Researcher: The surface this binder covers is a helical patch and its neighbouring loops on a DUF4259 domain-containing protein from Actinomycetes, where acidic side chains lie beside nonpolar ones.

The target sequence is: MGSWGTGPFDNDDAMDFFGELELADPDKAMTRVRDVLVATVERPGCLEVSEANVAVAAAALVAAGRSRFARSGSQVVDEWLSTHRPHASQDDQELAIRALDRVCGTDSEWLELWQTAGKEQDVRACVENLKRVLSS

The starting minibinder, 74 residues long, is: SEKFNLGNPSLGDIALIIRVLKAAGLTQEQRQEFHKAHAEGDYDRMAELFQKYEKKPSEASRDMLAAFKRAAAQ

Structure prediction before any mutation:
């Protein structure tokens, strides 16, 4: 598993997920995003790093649908968004916030990883920024 | 047999350690105690905590314990 930063698309899991959406029919991209977020919110037991990485990426795409000024942190993703910006409903925004709460909640391998790496503050700041956009 | 990089672990190394600790049966609180010892470079303490809390021995958990003991001996 590769990671090069603390942003929503700074890892292989997020970029693989984006690649799936990039190849998908535009109308189906948001359905896939919603499916990921539902799976995260409903995840029983321990949330694994790969699952959480994808959930944060999915939430970032919902945030991009909320505000055309939102930046993903990846030039490749931002270029795609300039012509493929998704529409995000209020229900989508609330779902994304719930998924981010799950990622930062109890029983999260993702949070344990970043705490152990000494970067908890950085990843929490990333999540809080996404939640601010999603709530605005 | 996996090699554990304890001195300057990558994110991948940390993820592997977490996976092995979980498979061995350590609770989240017990894993946090372990991670604190790791951050302090206290390899004897890591070995002690692991042996105290381990519930499900495996080849991977044996490899990790051996790595702690080697690091402590150096």
């Amino acid at each position: 598993m590769g990671s090069w930063g603390t942003g929503p698309f700074d890892n292989d899991d997020a970029m693989d997920f984006f690649g799936e959406l990039e190849l998908a029919d535009p109308d189906k991209a948001m359905t896939r995003v919603r499916d990921v977020l539902v799976a995260t919110v409903e995840r029983p037991g321990c949330l694994e790093v790969s699952e959480a990485n994808v959930a944060v990426a999915a939430a970032a795409l919902v945030a991009a649908g909320r505000s055309r000024f939102a930046r993903s942190g990846s030039q490749v993703v931002d270029e795609w968004l300039s012509t493929h910006r998704p529409h995000a409903s209020q229900d989508d925004q609330e779902l994304a916030i719930r998924a981010l709460d799950r990622v930062c909640g109890t029983d999260s391998e993702w949070l344990e990883l970043w705490q152990t790496a000494g970067k908890e503050q950085d990843v929490r700041a990333c999540v809080e920024n996404l939640k601010r956009v999603l709530s605005s | 047999s996996e090699k554990f990089n304890l001195g300057n672990p990558s994110l991948g190394d940390i993820a592997l350690i977490i996976r092995v600790l979980k498979a061995a049966g350590l609770t989240q609180e017990q894993r946090q105690e372990f991670h604190k010892a790791h951050a302090e470079g206290d390899y004897d303490r890591m070995a002690e905590l692991f042996q105290k809390y381990e519930k499900k021995p495996s080849e991977a958990s044996r490899d990790m314990l051996a790595a702690f003991k080697r690091a402590a001996a150096q």

How do they meet?

Modeller: Every structure and outcome here is computed, and none is measured. On the binder's first helix, L11, I14 and I18 all lie against target L113. L11 also reaches target W114, I14 meets T116 and A117, and I18 meets E112. Further along, binder K22 touches target C46 and forms a salt bridge with E109. From the second helix, R31 and H35 converge on target E112.

Researcher: What does R31→K, on the second helix, do to binding?

Modeller: It is predicted to impair binding severely. Arginine rests against target E112 and forms a salt bridge with it, whereas the lysine design cannot be placed reliably on the target. Both residues are positive, which suggests that charge alone is not enough here. The starting design remains the incumbent, the best so far.

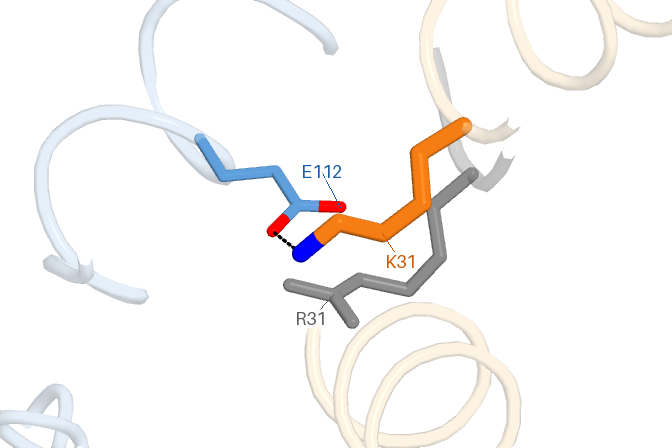
R31→K beside target E112, with the old side chain gray, the new one orange and the target's residues blue. The close-ups each come from a single predicted structure, whose polar contacts are dashed; some don't hold up in repeat predictions, and the text doesn't count them.

Researcher: With I14→Y on the first helix, does the binder hold on as well as before?

Modeller: No, its predicted hold is far weaker. Tyrosine still meets target T116 and A117 but gives up L113, and binder K22 loses touch with target C46. The large ring probably fits poorly where the compact isoleucine sits.

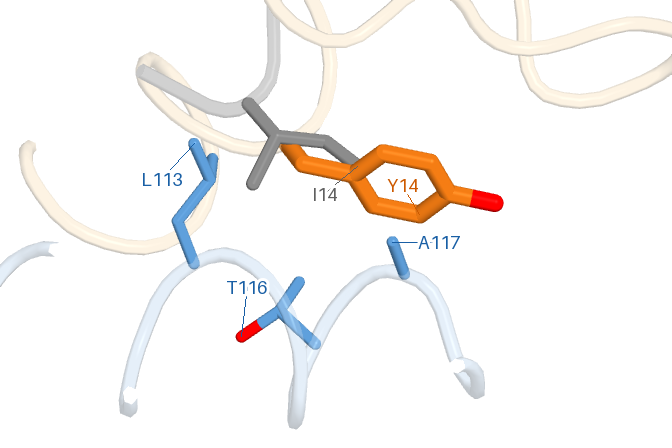
I14→Y with target L113, T116 and A117.

Researcher: Does I18→Y, a turn further along, make the binder less effective?

Modeller: Yes, much less effective in the prediction. Isoleucine lies against target E112 and L113, and with tyrosine no dependable bound arrangement emerges. Crowding at the middle of the interface is a plausible cause, though there are no reliable contacts to confirm it.

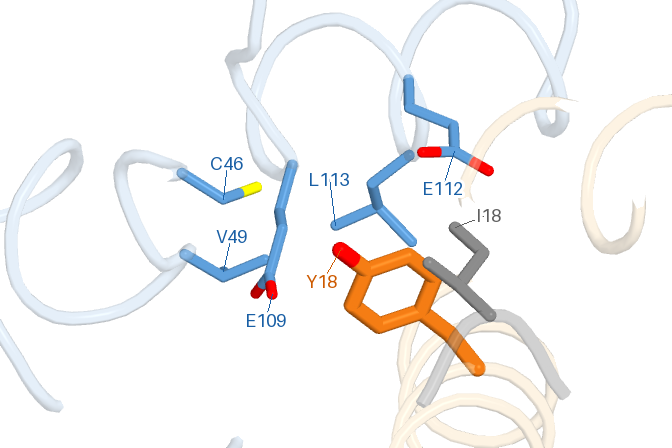
I18→Y among target C46, V49, E109, E112 and L113.

Researcher: Suppose the mutation is I18→N. Is that an upgrade?

Modeller: No, it is a large predicted downgrade. Asparagine leaves target L113 and only grazes E112 and T116, while binder H35 loses its hydrogen bond and packing with E112. A small polar amide seems a poor substitute for isoleucine's nonpolar surface.

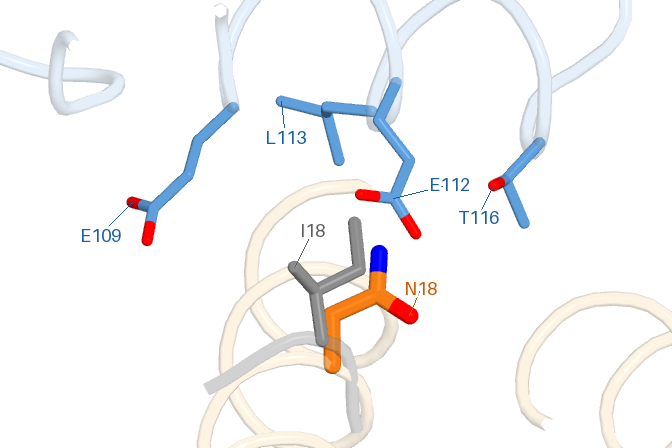
I18→N with target E109, E112, L113 and T116.

Researcher: Is K22→R, also on the first helix, expected to strengthen or weaken binding?

Modeller: It is expected to strengthen it, and this design becomes the incumbent. Lysine pairs with target E109. Arginine instead leans on E109, keeps the C46 contact and forms salt bridges with D107 and E112. Its broad guanidinium group can share hydrogen bonds among carboxylates, which probably suits this acidic cluster. Binder L11 also picks up target M1.

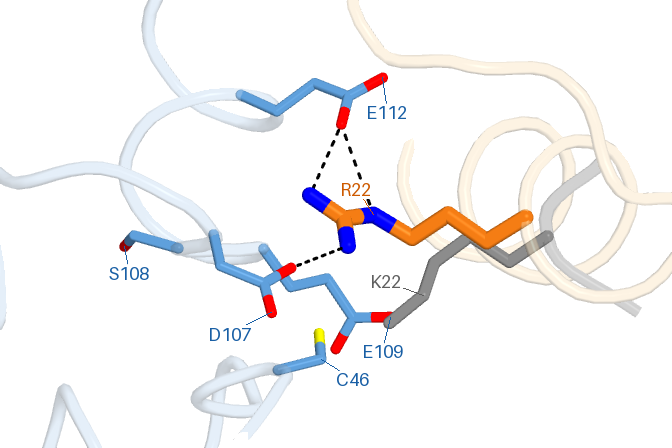
K22→R with target C46, D107, S108, E109 and E112.

Researcher: With R22 in place, what does L11→M do, near the start of that helix?

Modeller: It impairs predicted binding. Methionine keeps target L113 and W114 but trades M1 for A117. Its longer, more flexible chain may fill this nonpolar spot less snugly than leucine.

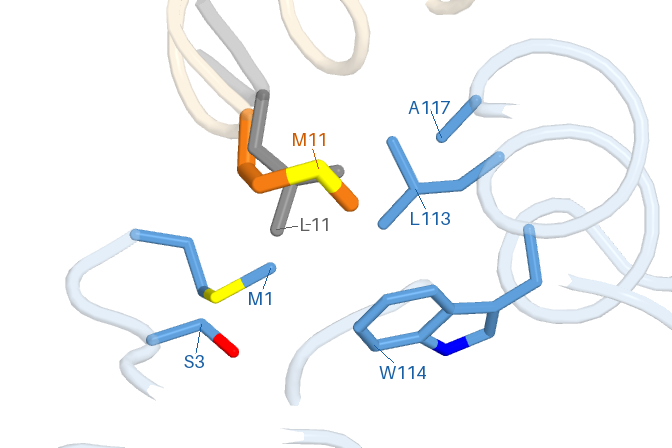
L11→M near target M1, S3, L113, W114 and A117.

Researcher: Does the L11→P design hold on as well as the incumbent?

Modeller: Yes, about as well, as modelled. Proline keeps target W114 and meets S3 in place of M1 and L113, while binder R22 gains a salt bridge with target E109. Proline is often tolerated near the start of a helix, and the gains may offset the losses. With no clear advantage, L11 stays.

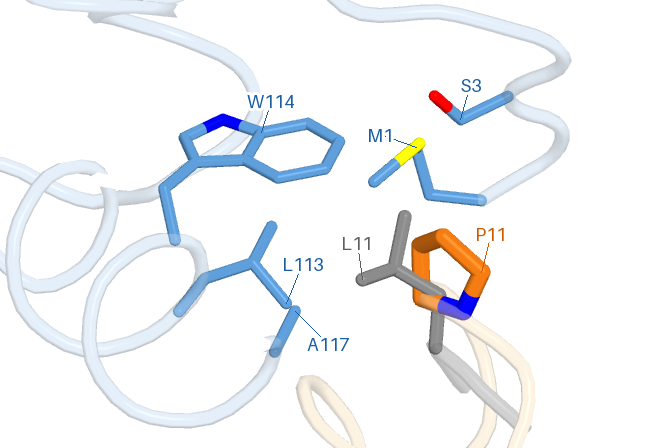
L11→P near target M1, S3, L113, W114 and A117.

Researcher: Does A15→L, in the middle of the first helix, leave the binder less effective?

Modeller: No, it is predicted to be far more effective. Alanine only brushes target L113, whereas leucine reaches V49 and E109. It probably fills space that a methyl group leaves empty, outweighing binder R22's lost packing against target C46 and E109. The incumbent now carries L15 and R22.

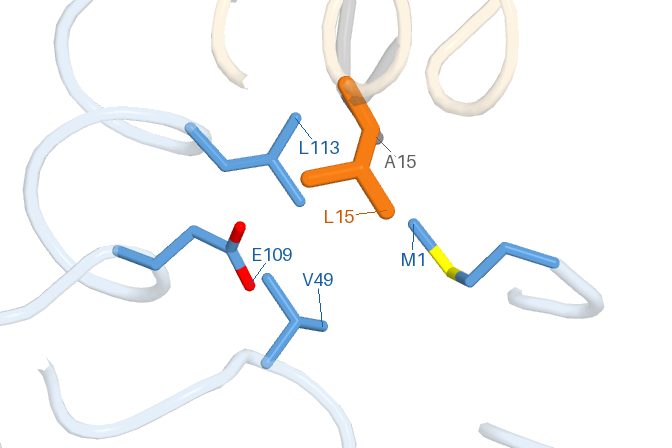
A15→L with target M1, V49, E109 and L113.

Researcher: Would swapping in L11→F be an upgrade?

Modeller: No, a computed downgrade. Phenylalanine keeps target M1 and W114 and adds S3 and A117, but loses L113. Proline also loses L113 without a net cost, so the likelier problem is size, as with the longer methionine.

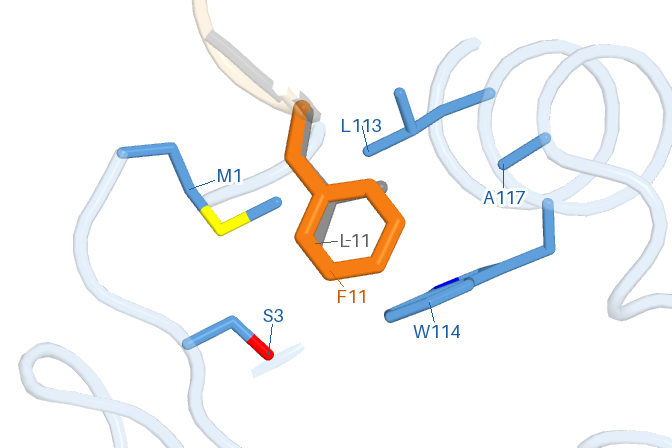
L11→F near target M1, S3, L113, W114 and A117.

Researcher: Does R22→P strengthen or weaken binding?

Modeller: It is predicted to weaken it greatly. Proline cannot make arginine's salt bridges with target D107 and E112, and the binder's placement becomes uncertain. This late in the helix, proline probably also disrupts backbone hydrogen bonding.

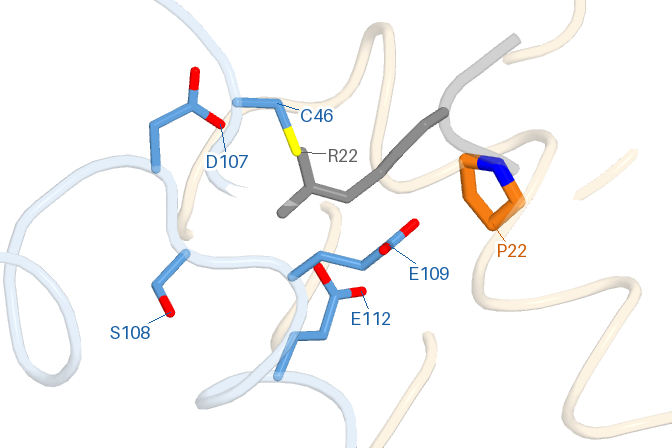
R22→P, with the variant laid onto the earlier design's pose, beside target C46, D107, S108, E109 and E112.

Researcher: On the second helix, what does H35→Y do to binding?

Modeller: It impairs modelled binding. Like histidine, tyrosine hydrogen-bonds to target E112 and sits against E112 and T116, so the contacts do not explain the loss.

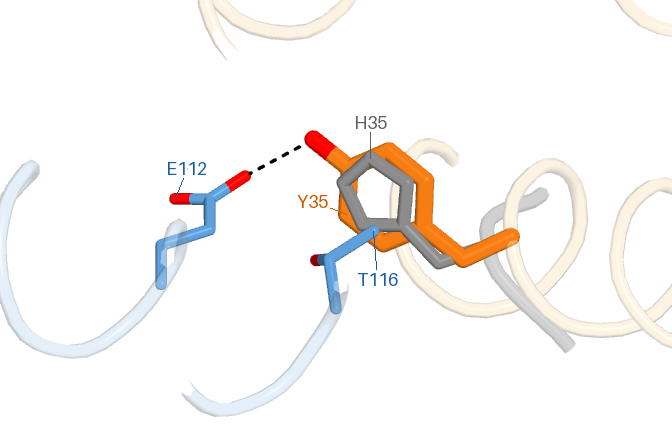
H35→Y with target E112 and T116.

Researcher: Does the binder hold on as well with H35→T?

Modeller: No, it is expected to hold on less well. Threonine keeps target T116 but loses both the hydrogen bond and the packing with E112, probably because it is too short. Histidine's intermediate size may suit this position better than either replacement.

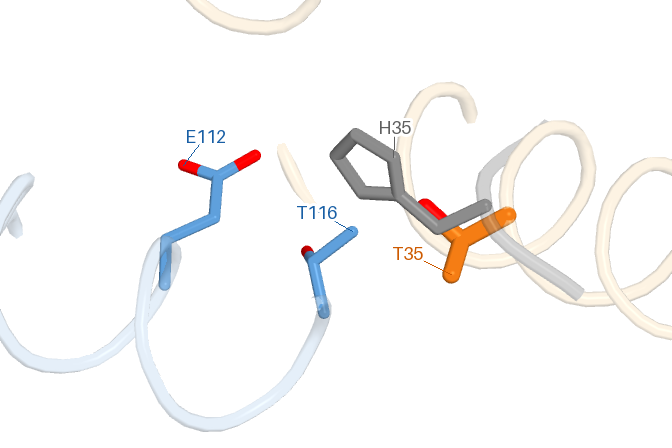
H35→T with target E112 and T116.

Researcher: Does F68→I, on the fourth helix, render the binder less effective?

Modeller: No, more effective, according to the prediction. Neither residue makes lasting contact with the target, so the interface offers no explanation, although a change in the binder's own packing is possible. I68 joins L15 and R22 in the incumbent.

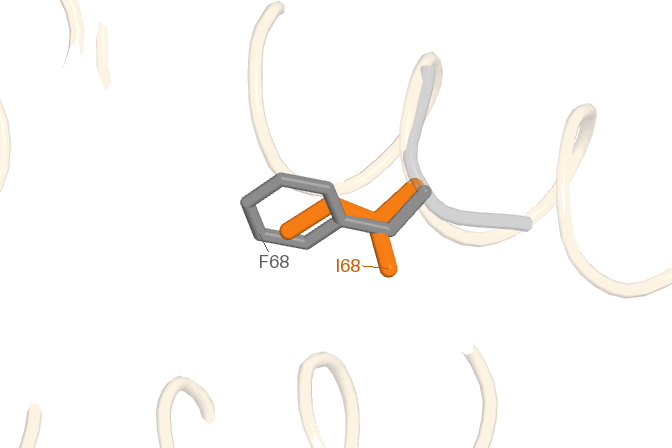
F68→I, with no target residue close enough to be drawn.

Researcher: Back on the first helix, would I18→K be an upgrade?

Modeller: No, a steep predicted downgrade. Lysine keeps target E112 and L113, adds a salt bridge with E112, and both touches and hydrogen-bonds to T116. Binder Q28 also reaches E112. However, binder I14 loses target A117, and at target E112, binder R31 loses its packing and H35 its hydrogen bond. The cost of burying a charge and unsettling its neighbours probably exceeds what the new contacts return.

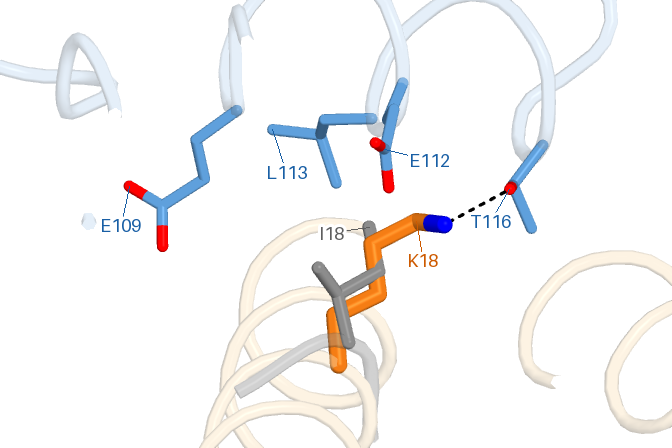
I18→K with target E109, E112, L113 and T116.

Researcher: Does the reverse mutation L15→A strengthen or weaken binding?

Modeller: It weakens computed binding. Alanine gives up target V49 and E109 and merely skims L113, while binder R19 stops packing against E109. This supports the idea that position 15 needs enough bulk to reach the target.

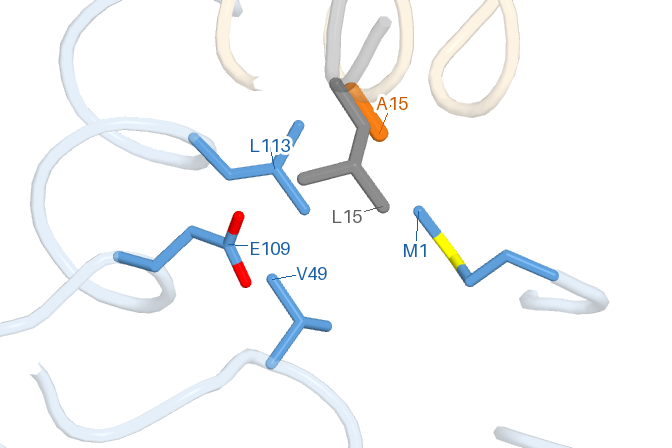
L15→A with target M1, V49, E109 and L113.

Researcher: What effect does R22→W have?

Modeller: It sharply impairs predicted binding. The salt bridges with target D107 and E112 disappear, and tryptophan makes only glancing contact with E109 and E112. The binder shifts on the target, and its L11 loses target M1. A bulky neutral ring seems ill matched to this acidic area.

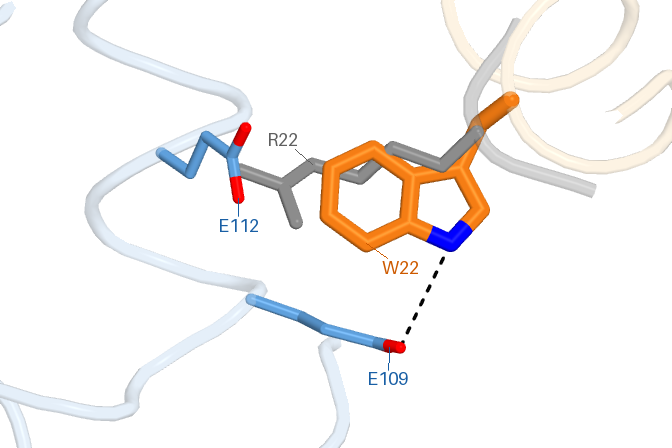
R22→W, with the old binder laid onto the new pose, beside target E109 and E112.

Researcher: If I18→Y goes into the present incumbent, does the binder hold on as well?

Modeller: No, its modelled hold is far weaker here too. Tyrosine keeps target E112 but exchanges L113 for E109. Binder R22 loses its salt bridge with E112, and H35 loses its hydrogen bond and packing there. As with asparagine and lysine, replacing isoleucine appears to disturb the network around that glutamate.

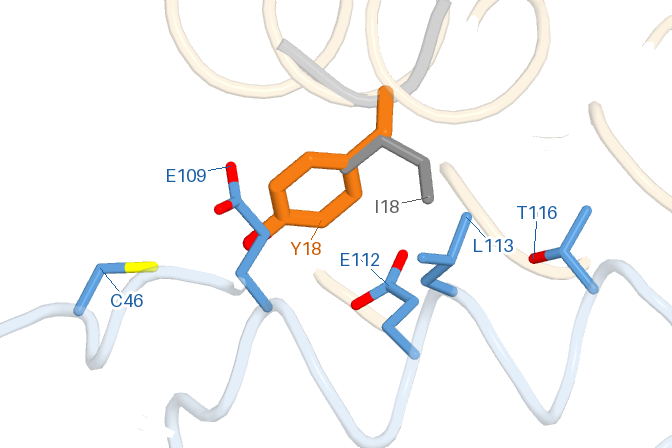
I18→Y among target C46, E109, E112, L113 and T116.

Researcher: Does R31→H, on the second helix, make the binder less effective?

Modeller: No, it is predicted to be about equally effective, so R31 stays. Histidine still rests on target E112, with a hydrogen bond replacing the salt bridge, and binder R22 switches from target D107 to E109. A flat hydrogen-bonding group may matter more here than charge. That would also fit the lysine result, although it comes from the starting design.

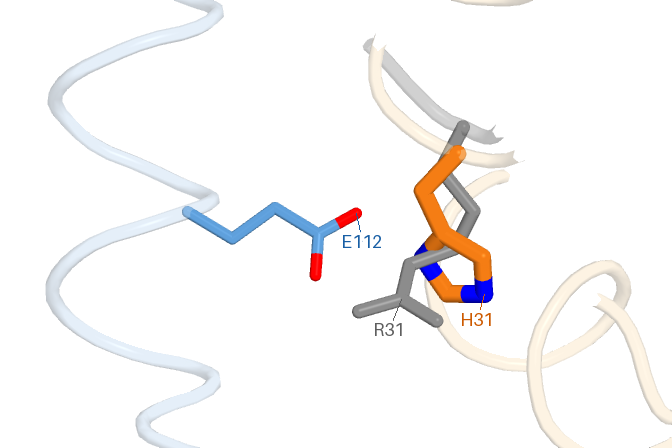
R31→H beside target E112.

Researcher: Which design comes out best overall?

Modeller: The one carrying A15→L, K22→R and F68→I. Its predicted binding is far better than the starting design's, and its interface is modelled with confidence.

Its sequence is: SEKFNLGNPSLGDILLIIRVLRAAGLTQEQRQEFHKAHAEGDYDRMAELFQKYEKKPSEASRDMLAAIKRAAAQ

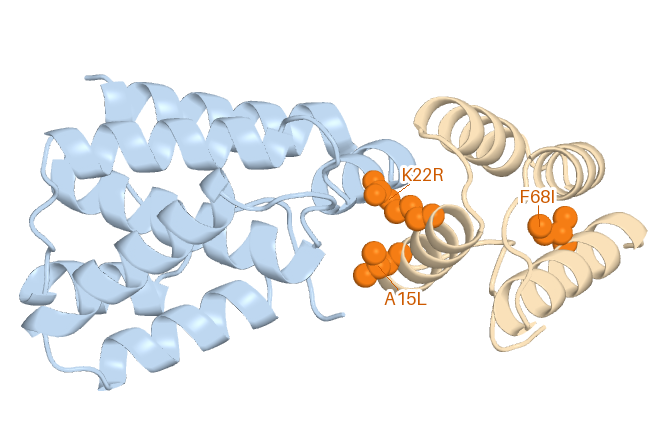
The whole final complex, with the target pale blue, the binder pale orange and the side chains changed by A15→L, K22→R and F68→I as orange spheres.

Researcher: So what does this target want from a binder?

Modeller: The predictions favor a stripe of branched nonpolar side chains on the first helix: L11, I14 and I18 around target L113, with L15 reaching V49 and E109. Beside it, they favor partners for the target's acids. Binder R19 pairs with E109, R22 spans D107 and E112, and R31 and H35 engage E112 from the second helix. Proline at 11 and histidine at 31 are each tolerated, and away from the interface isoleucine is preferred to phenylalanine at 68.

On the binder, the predictions argue against methionine or phenylalanine at 11, alanine at 15, and tyrosine or threonine at 35. They penalize most heavily tyrosine at 14, tyrosine, asparagine or lysine at 18, proline or tryptophan at 22, and lysine at 31. Overall, they favor filling the nonpolar patch without crowding it, while keeping the polar network around target E112 intact.